Client: Which surface of the target, a bacterial tyrosyl-tRNA synthetase, does this nanobody cover?

Target sequence: MLEFCLGEVTFPVKLAYLLSASGLCPSSSEGRRQIKGGAVRLDGDHLEDINGEYTQPGDLEGKVLQVGKKKFIRFTVD

Starting nanobody: EVQLVESGGGQVETGGSLRLSCQASGSISSFGFVAWFRQRPGKEREFVATIFIRSGSATYGSSVKGRFTISRDNAKSTVYLQMNSLKPEDTAVYYCYADSQPRESWGQGTQVTVSS

The predicted pose of the binder on its target:
């Protein structure tokens, strides 16, 4: 499973940006479309807010972001 | 508006190497990251590699890790993808992408063809 280091982003950060920065989606625009389409989960929970954002690394550390059935990354902190 | 232009694609034999370039019309230091994606015939775009511009840290898709290296040259406003040990399944159009939140930029793509 691919990992994504949260030290590489500046908080607050949009969910759609995380989708593109991690490579799960080819763009932030496609990330927003996938969220709206119900394809995005965090630790198995659907994320449906296309404007969703996170204010600190602790909101994400250790969690698994998923697009569809086959694309996953785990957030890490260095 | 920053434009991205890919170059360096072409035809190469299995086991060969190519270096792709993604040149920005302005400074890349304003981007958070630059990424390469590729689209094989009849397939979705798939992730290849990302470089975070500030740190220089890179991540790779599992199918290319160990064979491809992404790098940047901030002075030339260019991101490179060094592709070694190429395989026929690496045949695709390669695109670069950048995001400075909220601005997104795509290149037009460059064709890489790996013959057996």
């Amino acid at each position: 499973m691919l990992e994504f280091c949260l030290g590489e982003v500046t908080f607050p950060v949009k969910l759609a940006y995380l989708l593109s920065a991690s490579g799960l989606c080819p763009s932030s625009s496609e990330g927003r479309r996938q969220i709206k389409g119900g394809a995005v989960r965090l630790d198995g929970d659907h994320l449906e807010d296309i404007n969703g954002e996170y204010t600190q690394p602790g909101d994400l550390e250790g969690k698994v972001l998923q697009v569809g059935k086959k694309k996953f990354i785990r957030f890490t902190v260095d | 508006e920053v434009q991205l232009v890919e170059s360096g694609g072409g035809q190469v034999e299995t086991g060969g190497s190519l270096r792709l370039s993604c040149q920005a019309s302005g400074s890349i230091s304003s981007f958070g990251f630059v990424a390469w994606f590729r689209q094989r015939p009849g397939k979705e775009r798939e992730f290849v590699a990302t470089i975070f511009i500030r740190s220089g840290s890179a991540t790779y898709g599992s199918s290319v890790k160990g064979r491809f290296t992404i790098s940047r040259d901030n002075a030339k406003s260019t991101v490179y993808l060094q592709m070694n040990s190429l395989k026929p399944e690496d045949t695709a159009v390669y695109y670069c992408y950048a995001d400075s939140q909220p601005r997104e930029s795509w290149g037009q793509g460059t064709q890489v063809t790996v013959s057996s």

Consultant: It covers target Phe4 on a strand, helical residues Glu8, Tyr17, Ser20, Ala21, Ser28, Ser29 and Arg32, and nearby loops. Numbering is sequential along each chain, not an antibody scheme. Every structure and outcome here is computed, not measured. Each trial mutates the nanobody and is compared with the best design so far, the reference.

Client: Tell me if Phe33Gln compromises binding.

Consultant: Yes, predicted binding is compromised. In CDR1, Phe33 rests against target Tyr17, Ser20 and Ala21. Glutamine yields no reliable pose, perhaps because a flexible amide cannot replace that broad ring.

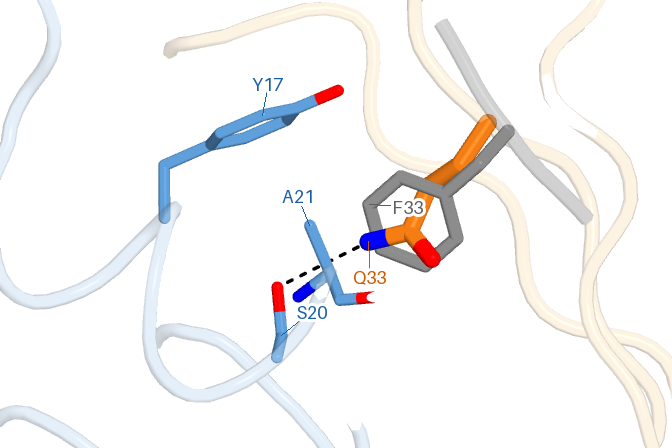
Phe33Gln beside target Tyr17, Ser20 and Ala21, with the old side chain gray, the new orange and target residues blue. In every panel, a dashed line is a polar contact in that particular model; the description keeps to bonds found in a majority of the models.

Client: Does Glu104Tyr impair binding?

Consultant: Yes, the model has it impaired, with placement uncertain. CDR3's Glu104 hydrogen-bonds to target Ser28 and Ser29 and forms a salt bridge with Arg32. Bulky, neutral tyrosine probably suits that site less well.

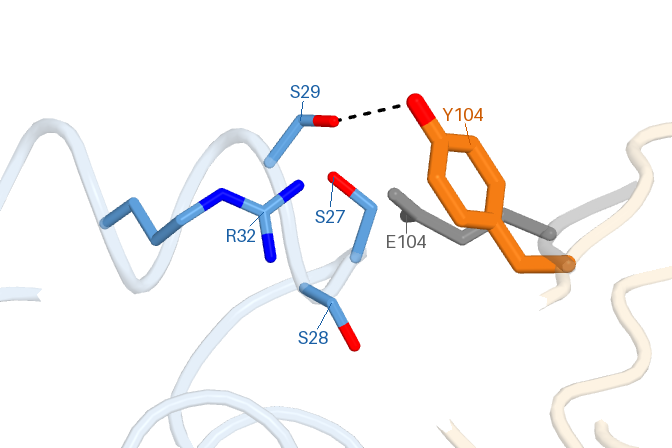
Glu104Tyr near target Ser28, Ser29 and Arg32.

Client: Is Phe33Glu+Phe52Tyr+Gln101Met a stronger binder than the reference?

Consultant: No, it is predicted to be far weaker. Besides Phe33, it changes CDR2's Phe52, which lies against target Phe4 and Glu8, and CDR3's Gln101, which bonds to the target's Lys14 backbone. No dependable pose emerges, and no single mutation can be blamed.

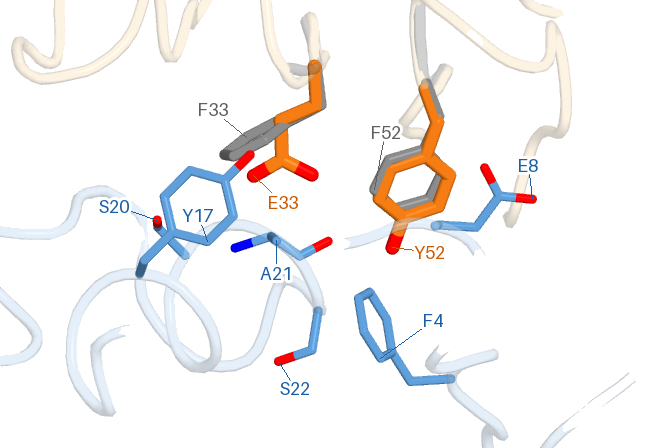
Phe33Glu and Phe52Tyr, laid onto the reference pose, near target Phe4, Glu8, Tyr17 and Ala21.

Client: Tell me if Ser57Pro compromises binding.

Consultant: It does, in the prediction, and the pose becomes doubtful. CDR2's Ser57 hydrogen-bonds to target Glu8. Proline has neither a hydroxyl nor a backbone NH to donate, and may distort the loop.

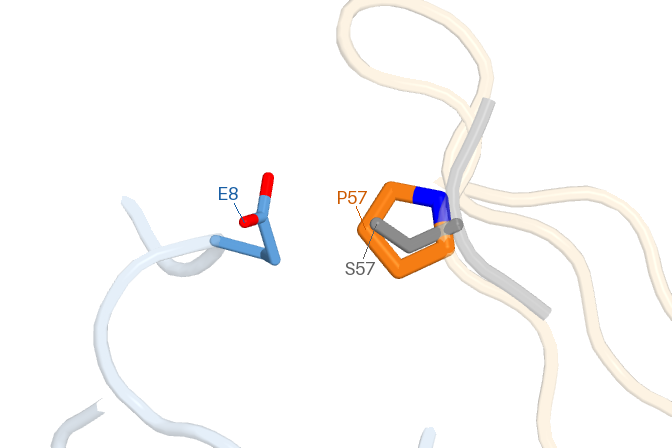
Ser57Pro beside target Glu8.

Client: Does Phe33Asn impair binding?

Consultant: Yes, binding is expected to suffer, with no settled pose. Like glutamine, asparagine presumably offers too little nonpolar surface to target Tyr17 and Ala21.

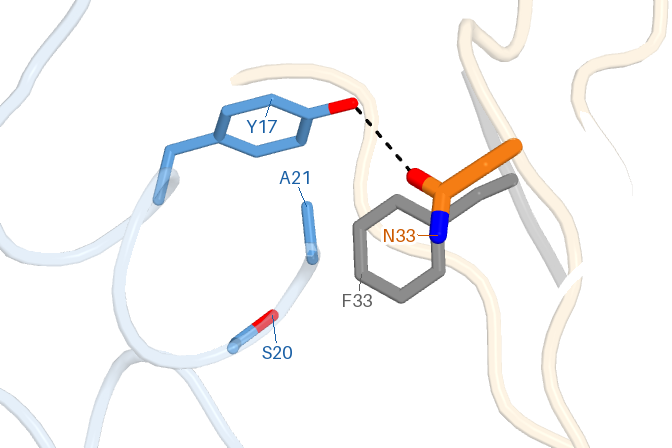
Phe33Asn near target Tyr17, Ser20 and Ala21.

Client: Is Phe52Lys stronger than the reference?

Consultant: No, it is modelled as weaker and cannot be placed reliably. Lysine might pair with target Glu8, but the ring against Phe4 seems to matter more.

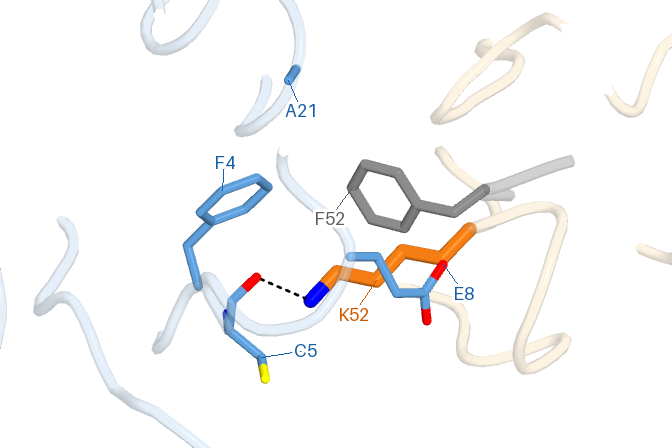
Phe52Lys near target Phe4 and Glu8.

Client: Tell me if Phe33Gln+Arg103Leu compromises binding.

Consultant: Yes, predicted binding drops and the pose is unresolved. Phe33Gln already does that alone, so we learn little about CDR3's Arg103, which has no stable target contact.

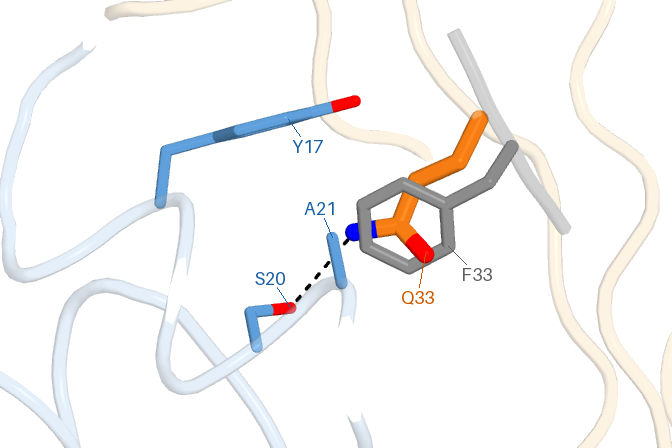
Phe33Gln near target Tyr17, Ser20 and Ala21.

Client: Does Ser55Asn+Asp99Gln impair binding?

Consultant: Yes, by the prediction. CDR2's Ser55 hydrogen-bonds to target Glu8, while CDR3's Asp99 lies against Tyr17 and bonds to Ser28. Either longer replacement could misalign a bond, but there is no trustworthy pose to inspect.

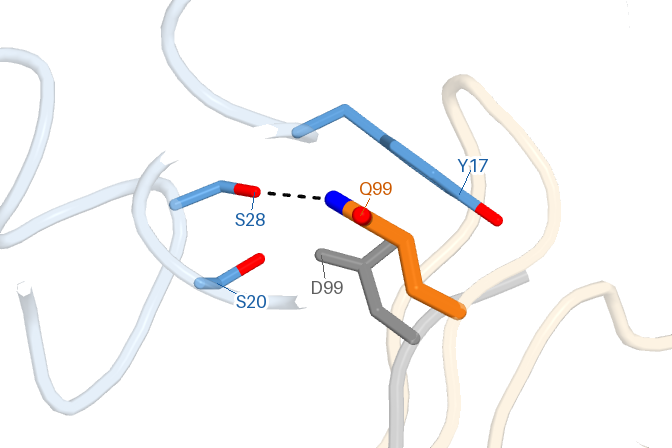
Asp99Gln near target Tyr17, Ser20 and Ser28.

Client: Is Tyr97Phe+Asp99Ser stronger than the reference?

Consultant: Yes, it is predicted to be stronger and becomes the reference. In CDR3, Phe97 still leans on target Ser27 but loses tyrosine's bond to the Ser28 backbone. Ser99 only grazes Tyr17, Ser20 and Ser28. The binder's Glu104 gains a bond to Ser28 and loses its Arg32 salt bridge. These contacts, mostly losses, don't explain the gain.

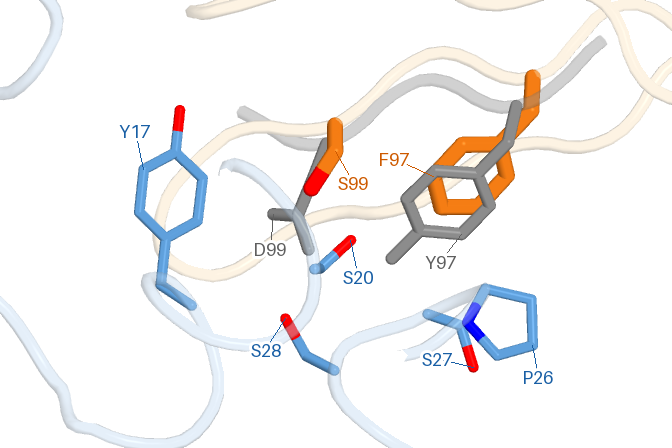
Tyr97Phe and Asp99Ser near target Tyr17, Ser27 and Ser28.

Client: Tell me if Ser99Asp+Pro102Ser+Arg103Leu compromises binding.

Consultant: It doesn't; predicted binding is far stronger, and all three mutations carry forward. The restored Asp99 meets target Tyr17 and hydrogen-bonds to Ser20 and Ser28. Glu104 gives up its bonds to Ser28 and regains Arg32. Binder positions 102 and 103 make no lasting target contact before or after, though they might shape CDR3. The credit cannot be divided.

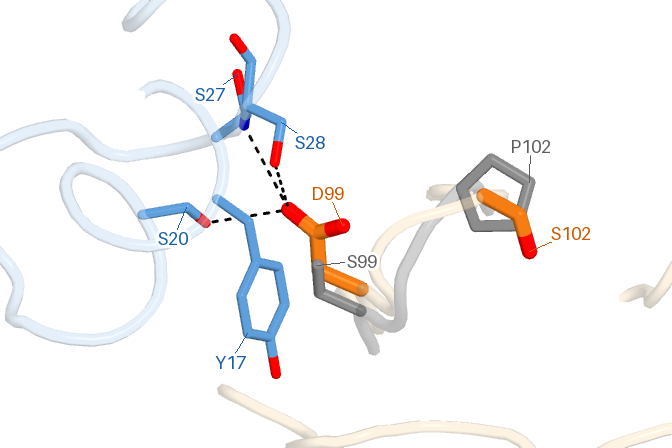
Ser99Asp and Pro102Ser, with target Tyr17, Ser20 and Ser28.

Client: Does Phe97Tyr impair binding?

Consultant: No, it improves computed binding and is kept. The ring stays against target Ser27, and the hydroxyl recovers its bond to the Ser28 backbone, the likely benefit. The reference now differs from the start only by Pro102Ser+Arg103Leu, so that pair appears to help indirectly.

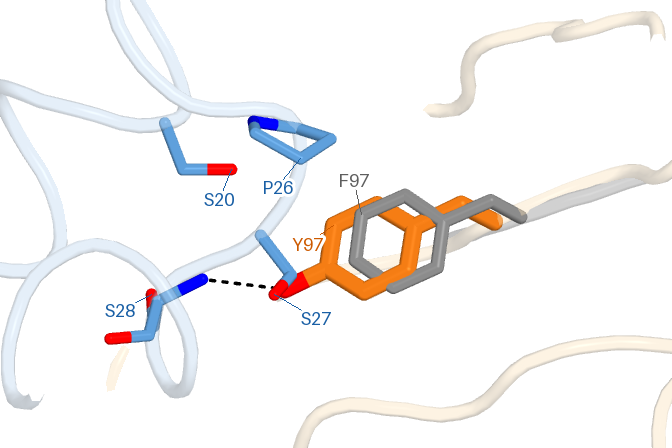
Phe97Tyr near target Ser27 and Ser28.

Client: Is Tyr97Ser stronger than the reference?

Consultant: No, the prediction is weaker. Serine merely brushes target Pro26, losing both the Ser27 packing and the Ser28 bond. Framework residues Phe37 and Phe47 pick up contacts around target Gly23, while Phe52 and Glu104 each lose some packing. The hydroxyl apparently needs the ring's reach.

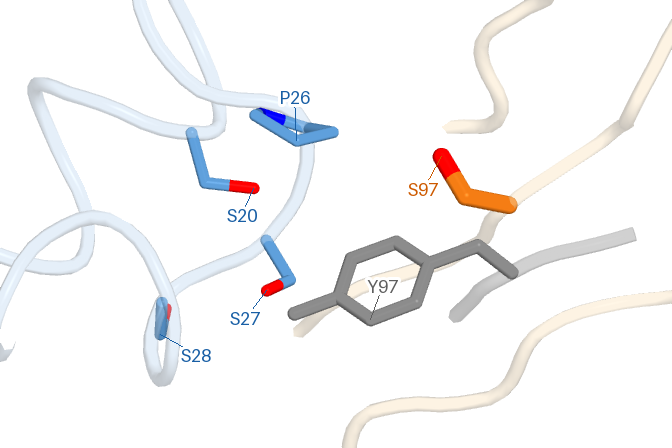
Tyr97Ser near target Pro26, Ser27 and Ser28.

Client: Tell me if Gly32Asp+Phe33Leu+Asp99Asn compromises binding.

Consultant: Yes, severely in the model, leaving no credible pose. CDR1's Gly32 only skims target Tyr17, whereas Phe33 and Asp99 both press against it. Losing the ring or the charge could be responsible, as could the added aspartate.

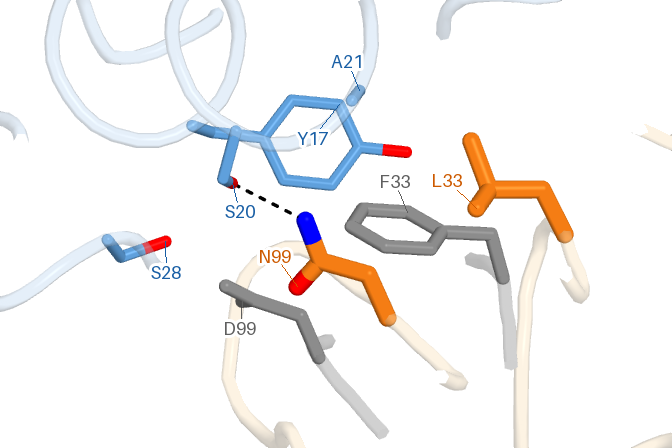
Asp99Asn and Phe33Leu near target Tyr17, Ser20, Ala21 and Ser28.

Client: Does Gly32Asp+Ser55Met+Ser57Gly impair binding?

Consultant: Yes, predicted binding is greatly impaired. Asp32 gains a hydrogen bond to target Tyr17, but both serine hydroxyls at Glu8 are gone: Met55 only rests against it, and Gly57 bonds through its backbone. Gln101 also loses bonds to the target's Thr10 and Pro12 backbone, and Phe52 leaves Ala21. The losses plausibly outweigh the new bond.

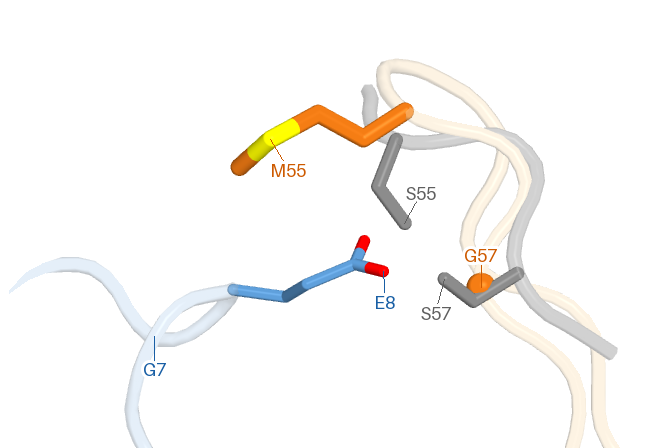
Ser55Met and Ser57Gly near target Gly7 and Glu8.

Client: Is Phe52Tyr stronger than the reference?

Consultant: Yes, it is modelled as stronger and becomes the reference. The ring stays on target Phe4 and Glu8, while packing against Ala21 gives way to a hydrogen bond with its backbone, probably the source of the gain. Gln101 trades its Thr10 bond for contact with Lys14. The earlier triple mutant containing Phe52Tyr hid this benefit.

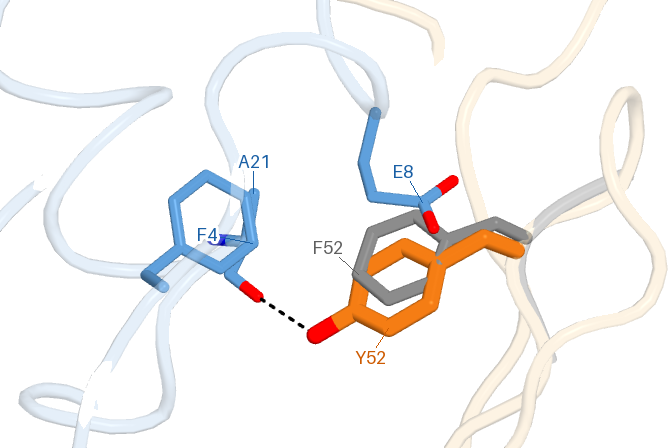
Phe52Tyr near target Phe4, Glu8 and Ala21.

Client: Tell me if Phe33Ile+Ser55Tyr compromises binding.

Consultant: Yes, expected binding falls sharply. Ile33 keeps target Ala21 but loses Tyr17 and Ser20. Tyr55 hardly reaches Gly7 and Glu8, forfeiting serine's bond. The binder's Arg54 also loses its bond to the Gly7 backbone, and Gln101 its packing on Lys14. Either mutation may contribute.

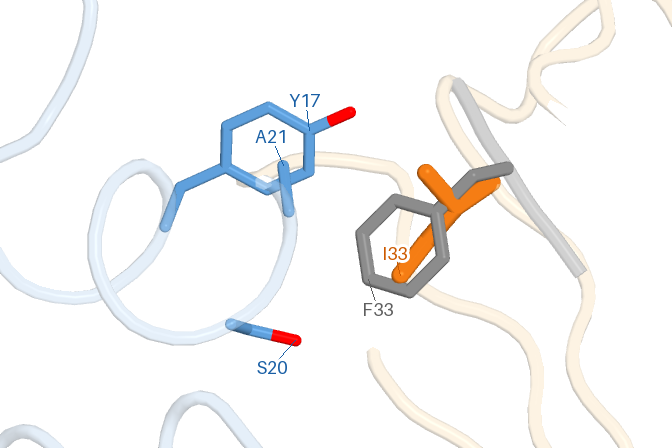
Phe33Ile near target Tyr17, Ser20 and Ala21.

Client: Does Val34Leu+Tyr52Phe+Asp99Ile impair binding?

Consultant: Yes, heavily in the prediction, with no convincing pose. CDR1's Val34 has no consistent target contact, but the other mutations remove the groups that bond to target Ala21 and Ser28. Their separate shares are unknown.

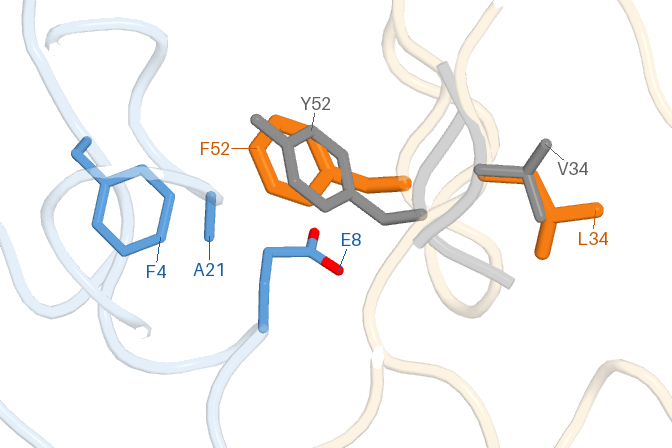
Tyr52Phe and Val34Leu, with target Phe4, Glu8 and Ala21.

Client: Which design is best overall?

Consultant: The one carrying Phe52Tyr+Pro102Ser+Arg103Leu. It is predicted to bind far better than the start, with a confidently modelled interface.

Final sequence: EVQLVESGGGQVETGGSLRLSCQASGSISSFGFVAWFRQRPGKEREFVATIYIRSGSATYGSSVKGRFTISRDNAKSTVYLQMNSLKPEDTAVYYCYADSQSLESWGQGTQVTVSS

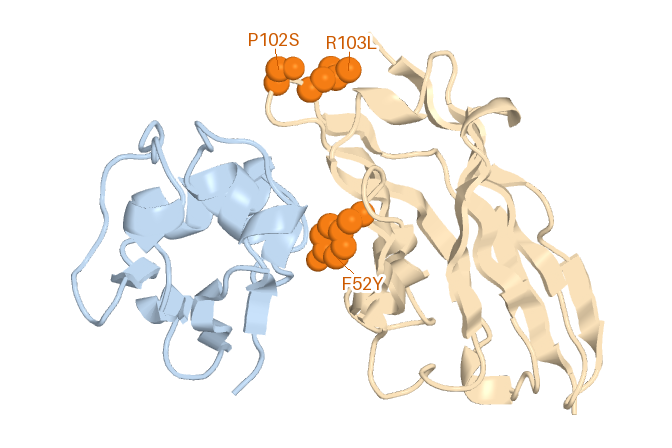
The final complex, target pale blue and binder pale orange, with side chains that differ from the start as orange spheres.

Client: What does this target want from a binder?

Consultant: The predictions favor three aromatic rings on the binder: Phe33 over target Tyr17, Ser20 and Ala21, Tyr52 against Phe4 and Glu8, and Tyr97 against Ser27. Both tyrosines beat phenylalanine in single mutations, apparently by bonding to the target backbone at Ala21 and Ser28.

Around them, the models favor polar side chains: small donors at Ser55 and Ser57 for target Glu8, Asp99 for Ser28, and Glu104 for Ser29 and Arg32. Binder Arg54 and Gln101 add bonds to the target backbone, though neither is tested alone. Ser102 and Leu103 are favored as a pair, for reasons the contacts don't reveal.

The predictions argue against polar replacements at binder position 33, lysine at 52, proline at 57, serine at 97 and tyrosine at 104. Aliphatic residues at 33 and bulky ones at 55 or 99 also fare poorly, but only in combinations, so that evidence is less certain.